# Redesigning a nanobody against Richelia adenylate kinase

The surface this nanobody covers on adenylate kinase from an unclassified Richelia is a patchwork of helices and loops. One loop offers a methionine and a leucine, another contributes a lysine, and a helical stretch mixes hydrophobic side chains with arginines and acids. All structures and binding effects described here come from computation, and none should be taken as an experimental result.

Target sequence: MPLNQILLFGTPGSGKSTLAKTVAATTDITYISMSQLIQDEVTSLSVLGSEIKYYQDNMLSYPPLLLHPIVEKVITEYRGVSFILDSYPKNWGEVKTLQEVVGTNNFNFSHLIELHLNHEQAQERIKERISESSNKEKPARFDDKPEIVVERIRRYESEIRPLINECQSFCKESFEIDSSLTRREVYLNFLAILETN

Starting nanobody: QVKLQQSGGGLVQPGGSLRLSCAASESILEYFAAGWYRQAPGNQRELVATINTRGSTNYADSVKGRFTISRDNAKNTVYLQMNNLEPGDTAVYYCNLLLNIEDDVDLDYWGQGTQVTVSS

Co-folded model of the target and the binder:
Amino acid sequence: MPLNQILLFGTPGSGKSTLAKTVAATTDITYISMSQLIQDEVTSLSVLGSEIKYYQDNMLSYPPLLLHPIVEKVITEYRGVSFILDSYPKNWGEVKTLQEVVGTNNFNFSHLIELHLNHEQAQERIKERISESSNKEKPARFDDKPEIVVERIRRYESEIRPLINECQSFCKESFEIDSSLTRREVYLNFLAILETN
Amino acid sequence: QVKLQQSGGGLVQPGGSLRLSCAASESILEYFAAGWYRQAPGNQRELVATINTRGSTNYADSVKGRFTISRDNAKNTVYLQMNNLEPGDTAVYYCNLLLNIEDDVDLDYWGQGTQVTVSS
């Protein structure tokens, strides 16, 4: 049976991580957050974790090669299972690092999937999230401030969306999901893509 | 779009002082860590100073005790006060704002650079 090994992107407000966790809870696909793996490394107090902590404590961007061992571990240790990789890559240097890792390990993702919203849809979705947090069910996100929201969407469109095209070169197929649909519709569309594998 | 406008560089003699400013075009500074970097010809860009959102600072060893980073969130401006300047401080200085967003795109912005020249 072919494996579903997914590189996941999503416009701000698309519900990317929520969808990925829902898929992992309802299927045999493992959810892998690069953010969580980075934090696990820091918490382990390894040499690498201490080096990462230096960048965190000094508010510096990681050099892309710093994360190479973590990314290589994902590609090698999860090679035999279905997974979703979230929160990576986020810039061109990380794309080049990922290209090197997948090339060295003779690996291709089965799918590149982007949860897509246009600019207006993204703003509306984040506005809805702010309204929900005022109901006491969810804490407010500091990055949902209007002036930050505009910059998140602009940066995604100007920087992430172009790098998605480059990532297609190490993915077998690429798909876009209209994330303005309901959560259920987006989930069902996601599963339908995997059935074509 | 957020832009960072730098000012305050120039030519000074050894032992002199300069104050660099870095103004953000939008009222966003309070959410960002800020830093100053410098690059001399033929060298890699190096960290000079950082200040986090809570005001905690860090400095390169070469500038400790001589340079002070500060922020004024109400004016959307980051400053670098440079005292007792030495010829080795000659470089183009860049300000940077950084906001890491978990599970989303990080935001970073760089100023255009300003020349500081310390003549012997």

Residues are numbered sequentially along each chain, not by an antibody scheme. At the outset, the nanobody's CDR1 lies against target K145, E147 and I148, while CDR2 and the nearby framework meet target N58, M59 and L60. CDR3 reaches from that loop to target K90, R152 and R155. Each step makes substitutions in the current lead, the best design so far, and is compared with it.

Step 1. D104N/L107M changes CDR3, where D104 forms a salt bridge with target R152 and a backbone hydrogen bond to K90, and L107 lies against target E151, R152 and R155. Computed binding goes down, so the starting design stays. N104 only grazes the target, and M107 shifts to target I148 and E151, away from the arginines. Losing the charge pair and the leucine's fit could both contribute.

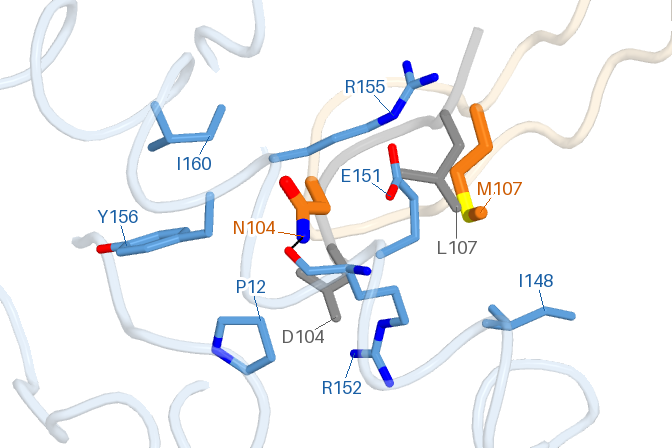
D104N and L107M near target E151, R152 and R155, with old side chains in gray, new ones in orange and target residues in blue. These views use one predicted model apiece and draw its polar contacts as dashes; the text counts only contacts that most of the models share.

Step 2. L98F/E102P replaces a CDR3 leucine that touches target L60 and a glutamate that just brushes target S35. The pair is predicted to strengthen binding and becomes the current lead. F98 spreads across target M59, L60 and S61, although framework Y37 loses touch with L60. The broader ring probably covers this hydrophobic loop better. P102 makes no lasting contact, but it could help by stiffening CDR3.

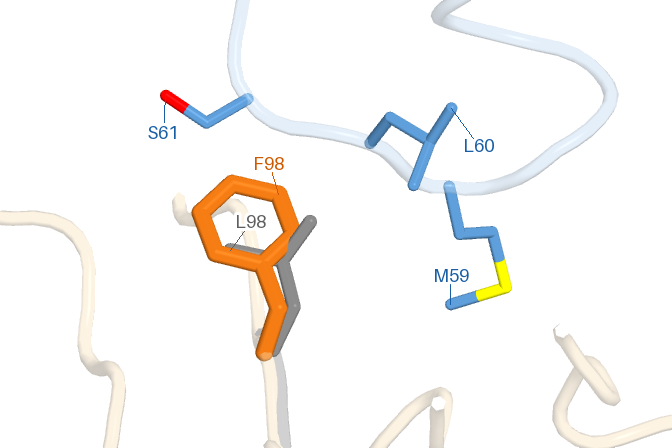
L98F beside target M59, L60 and S61.

Step 3. F98N/V105A exchanges the ring on target M59, L60 and S61, along with a valine nestled among target R152, R155 and I160. The result is a poorer predicted binder and is set aside. N98 skims M59, and A105 reaches only I160. Both substitutions remove nonpolar surface, which likely explains the drop.

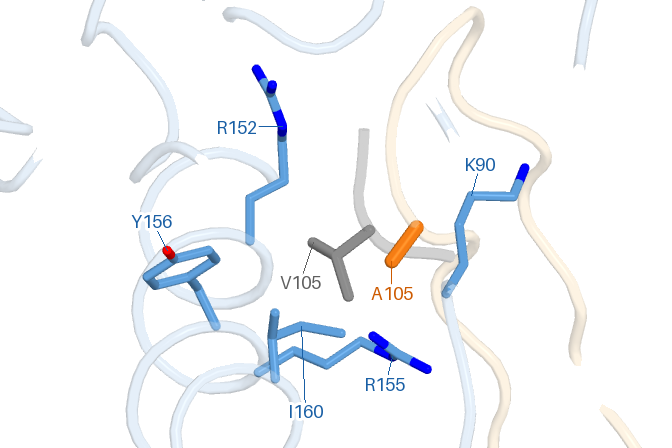
V105A with target R152, R155 and I160.

Step 4. In F98G/I101L, the same ring is changed together with I101, which sits against target D143 and R152 and hydrogen-bonds through its backbone to K90. Computed binding falls, and the lead is unchanged. L101 keeps those contacts and adds target F142, whereas G98 has no persistent contact. The missing ring is the likelier cause, even though the binder's Y37 returns to target L60.

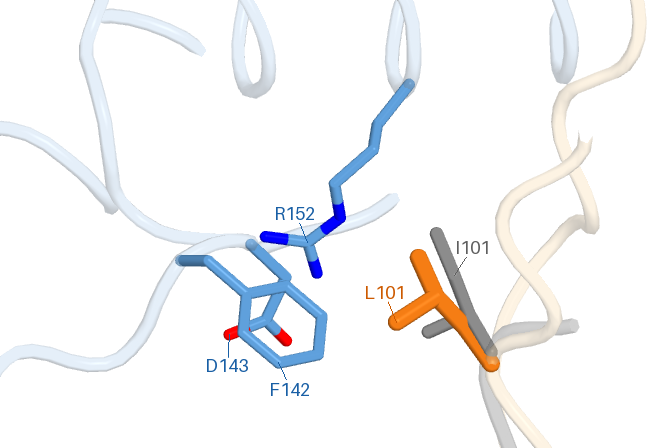
I101L with target F142, D143 and R152.

Step 5. V105L/D108Q alters the valine beside target R152, R155 and I160, and an aspartate that holds R155 by a salt bridge and a backbone hydrogen bond. This is predicted to weaken binding and is not kept. L105 still meets R155 and I160, but Q108 leaves R155 to bond with the backbone of target M59. Nearby, the binder's N52 and F98 lose target M59 and L60, respectively. Letting go of R155 and unsettling the loop may both be costly.

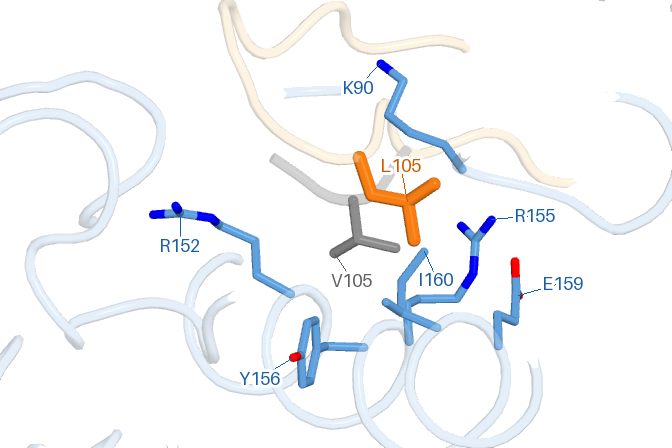
V105L with target R152, R155 and I160.

Step 6. Y31D/N58Q moves to CDR1 and CDR2. Y31 rests on target K145 and I148, and the binder's N58 hydrogen-bonds to target Y54 and N58. Computed binding is about the same, so the lead stands. D31 and its neighbor E30 form salt bridges with K145, but D31 misses I148, and Q58 keeps target N58 while losing Y54. The gains and losses may simply cancel.

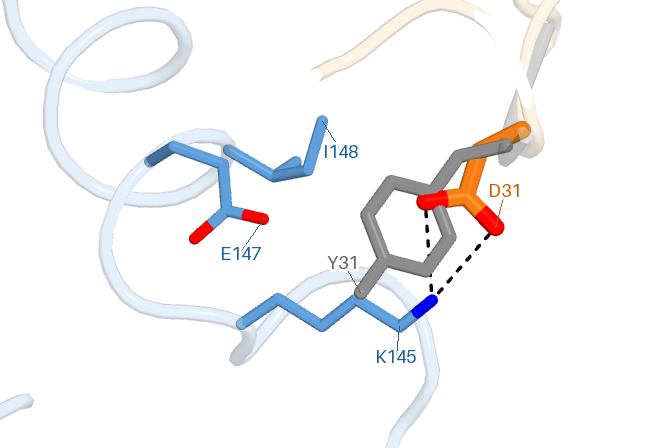
Y31D near target K145, E147 and I148.

Step 7. N100R/I101F changes adjacent CDR3 residues: N100 lightly brushes target K90 and F142, and I101 contacts target K90, D143 and R152. This design is a better predicted binder and takes over as the current lead. R100 hydrogen-bonds to the backbone of target L60 and lies along Y62. F101 keeps the backbone bond to K90 and settles against F142 and R152. Arginine's reach and phenylalanine's flat face plausibly suit these sites, though their shares cannot be separated.

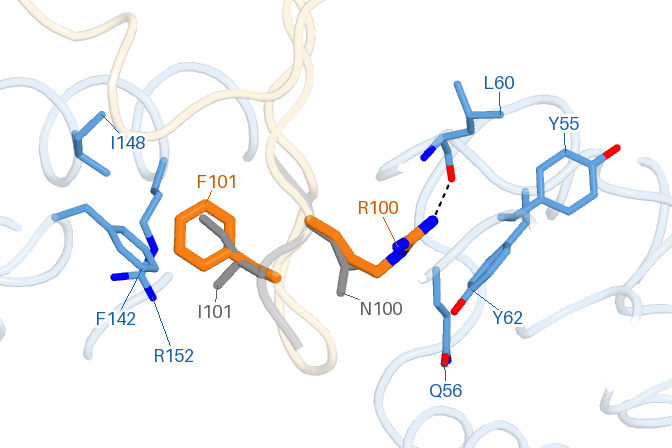
N100R and I101F with target L60, Y62, F142 and R152.

Step 8. N58H/F101Y replaces the binder asparagine that bonds to target Y54 and adds a hydroxyl to the ring beside target F142 and R152. Predicted binding hardly moves, and neither substitution is carried forward. H58 touches target N58 but lacks the bond to Y54. Y101 hydrogen-bonds to target D143 and meets R141, giving up F142. This looks like an exchange of contacts with no net benefit.

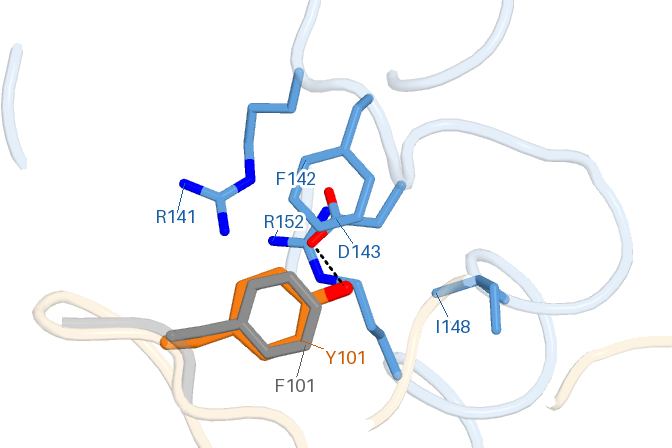
F101Y with target R141, F142, D143 and R152.

Step 9. L29F/N58H pairs the same histidine substitution, at the asparagine bonded to target Y54, with a change to a CDR1 leucine that has no regular target contact. Computed binding goes up, making this the current lead. H58 now both nestles against and hydrogen-bonds to target Y54 and N58. The binder's T50 gains a bond to the backbone of target N58, and F101 reaches target I148. The histidine's fit is an appealing explanation, but it brought no net gain alongside F101Y. F29 stays off the target and may act indirectly.

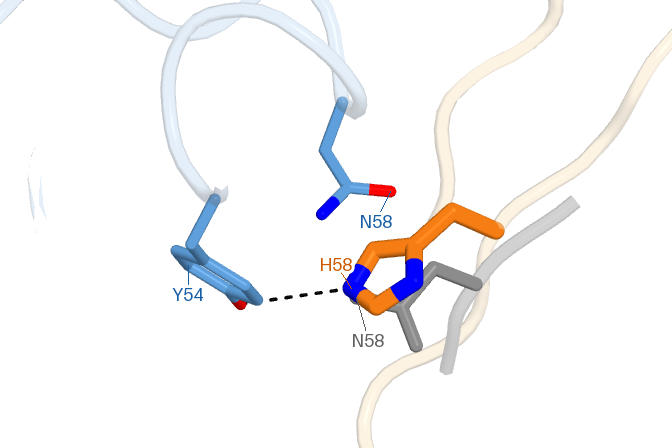
N58H in the binder, facing target Y54 and N58.

Step 10. R100M/F101I replaces an arginine that now bonds to the backbones of target Y55 and L60, and a ring surrounded by target F142, D143, I148 and R152. The substitutions are predicted to weaken binding and are dropped. M100 still touches target Y62, but its side chain cannot donate hydrogen bonds. I101 retains only R152 and the backbone bond to K90. Polar anchoring and aromatic coverage probably both matter here.

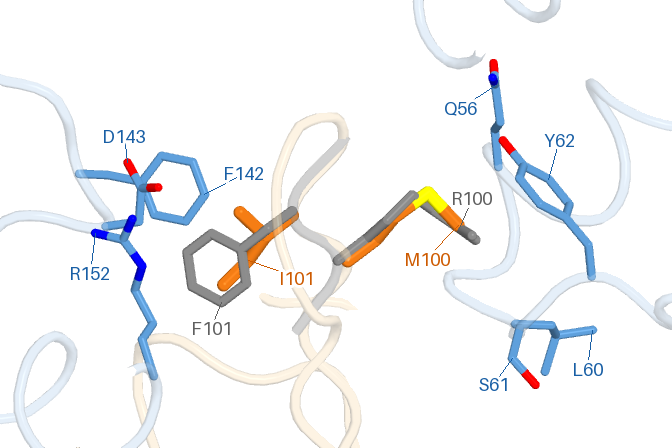
R100M and F101I with target L60, Y62, F142 and R152.

Step 11. F101E/L107Y changes that same ring, together with the leucine against target E151, R152 and R155. Computed binding drops sharply, and the lead holds. E101 gains a salt bridge with target R141, but it sits near the similarly charged D143 and loses the ring's snug contacts. Y107 touches target F142 and R152, leaving E151 and R155. An acid seems ill suited to this partly hydrophobic site, and tyrosine may be too bulky for the leucine's place.

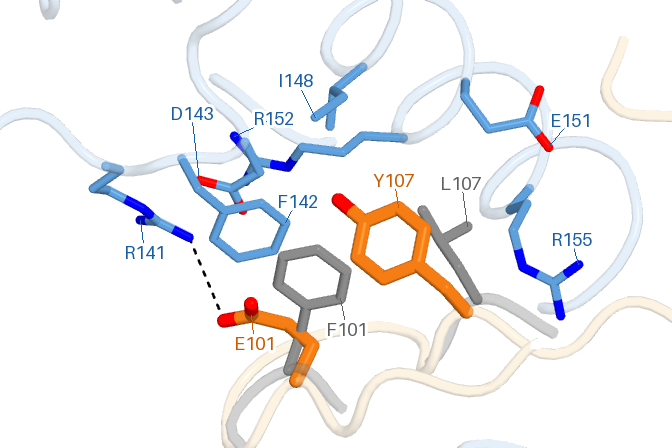
F101E and L107Y with target R141, F142, D143, R152 and R155.

Step 12. V105A/Y109R involves the valine on target R155 and I160 and a tyrosine that leans on and hydrogen-bonds to target E151. The design is a much poorer predicted binder and is discarded. A105 again reaches only I160. R109 pairs with E151, but brings its positive charge close to target R154 and R155. Repulsion and reduced packing likely outweigh the new salt bridge.

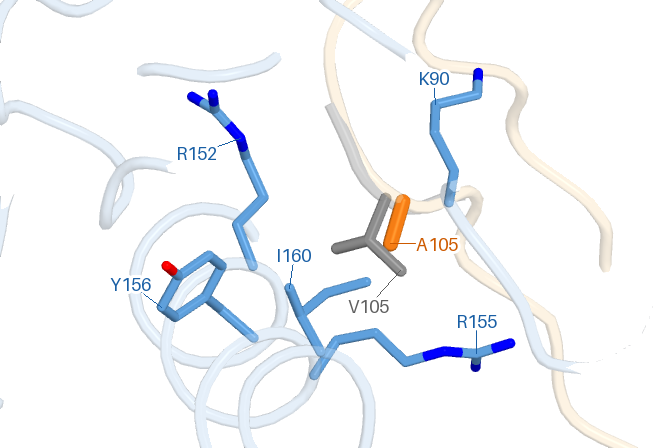
V105A near target R155, Y156 and I160.

Step 13. N52S/D108E shortens a CDR2 residue touching target M59 and lengthens the acid paired with target R155. Computed binding is essentially level, leaving the lead in place. S52 still touches M59, and E108 keeps the backbone hydrogen bond to R155 without the salt bridge. That salt bridge may therefore be dispensable when the backbone bond survives.

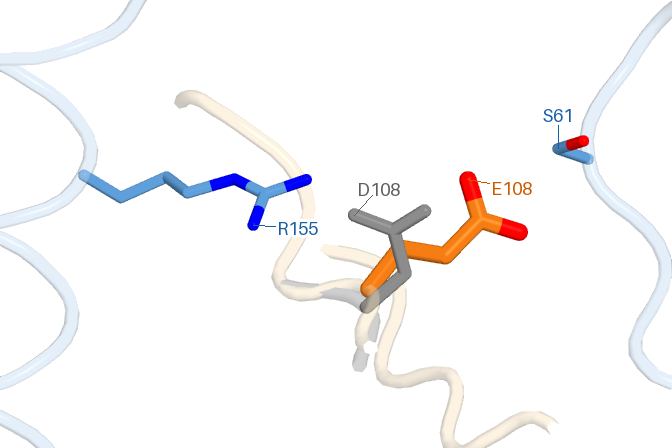
D108E with target S61 and R155.

Step 14. H58R/F101Y swaps the histidine on target Y54 and N58 and the phenylalanine among target F142, D143, I148 and R152. Predicted binding weakens, so the pair is not adopted. R58 forms a salt bridge with target D57 but leaves Y54, and the binder's T50 loses its hydrogen bond. Y101 no longer touches F142 or I148. The new charge pair apparently cannot make up for the close fit lost at both sites.

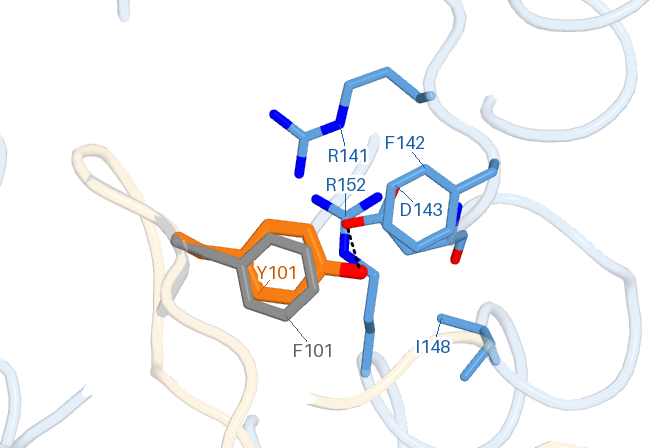
F101Y beside target F142, D143, I148 and R152.

Step 15. I28K/D104Y replaces a CDR1 isoleucine on target E147 and I148 and the aspartate paired with target R152. Computed binding goes down steeply, and the lead is retained. K28 forms a salt bridge with E147 but loses I148. Y104 keeps the backbone bond to target K90 and lies against P12 and R152, with no charge to offer. As in step 1, removing this acid is a plausible cost, though the isoleucine's loss may add to it.

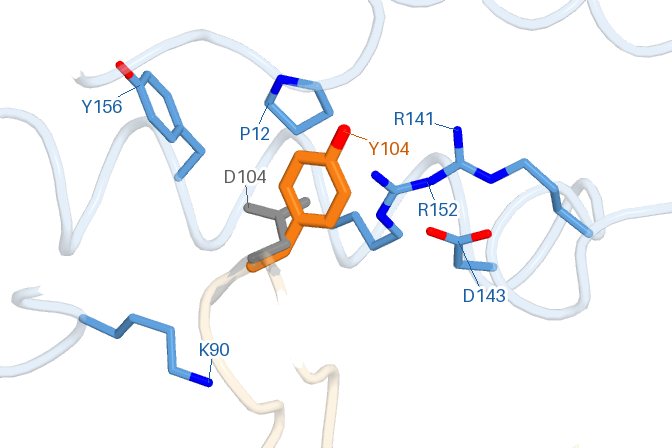
D104Y with target P12, K90 and R152.

Step 16. R100H/L107E changes the arginine contacting target Y55, L60 and Y62 and the leucine beside target E151, R152 and R155. This is predicted to weaken binding greatly and is not carried forward. The modelled complex is too uncertain to assign new contacts, so they cannot explain the result. Histidine may be too short to reach the loop, and glutamate may be repelled by E151, but both ideas are conjecture.

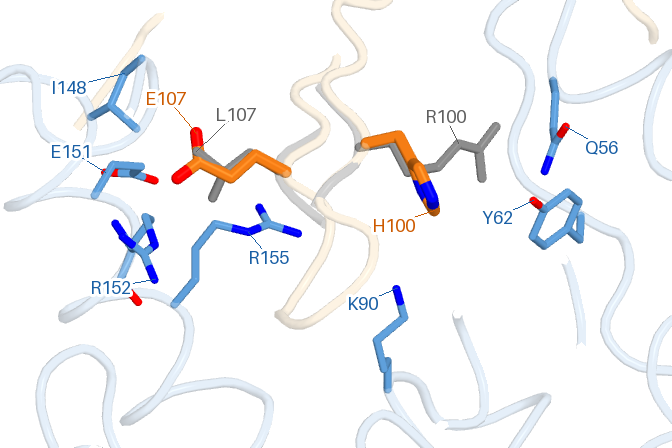
R100H and L107E with target Y62, E151, R152 and R155.

The best design overall is the lead from step 9, which carries L29F/N58H/L98F/N100R/I101F/E102P. It is a far better predicted binder than the starting nanobody, and its interface is modelled with confidence.

Final nanobody: QVKLQQSGGGLVQPGGSLRLSCAASESIFEYFAAGWYRQAPGNQRELVATINTRGSTHYADSVKGRFTISRDNAKNTVYLQMNNLEPGDTAVYYCNLFLRFPDDVDLDYWGQGTQVTVSS

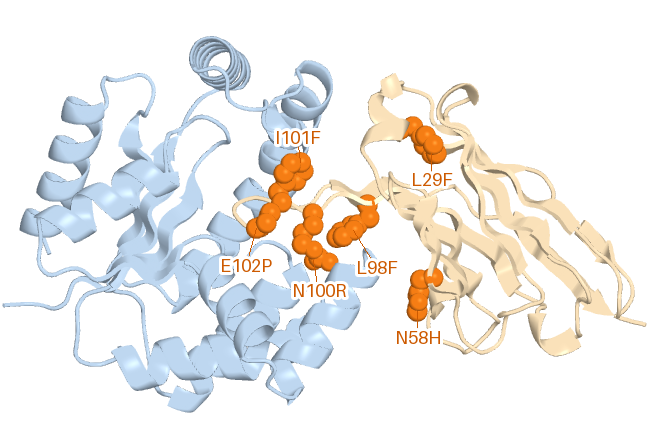
The whole final complex, with the target in pale blue, the binder in pale orange and side chains that differ from the start as orange spheres.

What does this target want from a binder? Since the substitutions came in pairs, preferences at single positions remain inferences. Along the target's Y54 to Y62 stretch, the predictions favor a broad hydrophobic ring at binder position 98, a long hydrogen-bond donor such as arginine at 100, and, more tentatively, histidine at 58. Against target F142, I148 and R152, they favor phenylalanine at 101.

Around the target's R152 and R155, the predictions favor keeping an acid at binder position 104, valine at 105, leucine at 107 and a backbone hydrogen bond from 108. They also favor tyrosine at 109 beside target E151 and isoleucine at 28 against target I148. Positions 31 and 52 appear more tolerant.

The changes to avoid, by these predictions, are shrinking binder residues 98 or 105, removing the charge at 104, and placing a charge beside a like one, as with glutamate at 101 or arginine at 109. None of the designs that traded a close fit for a new salt bridge improved computed binding.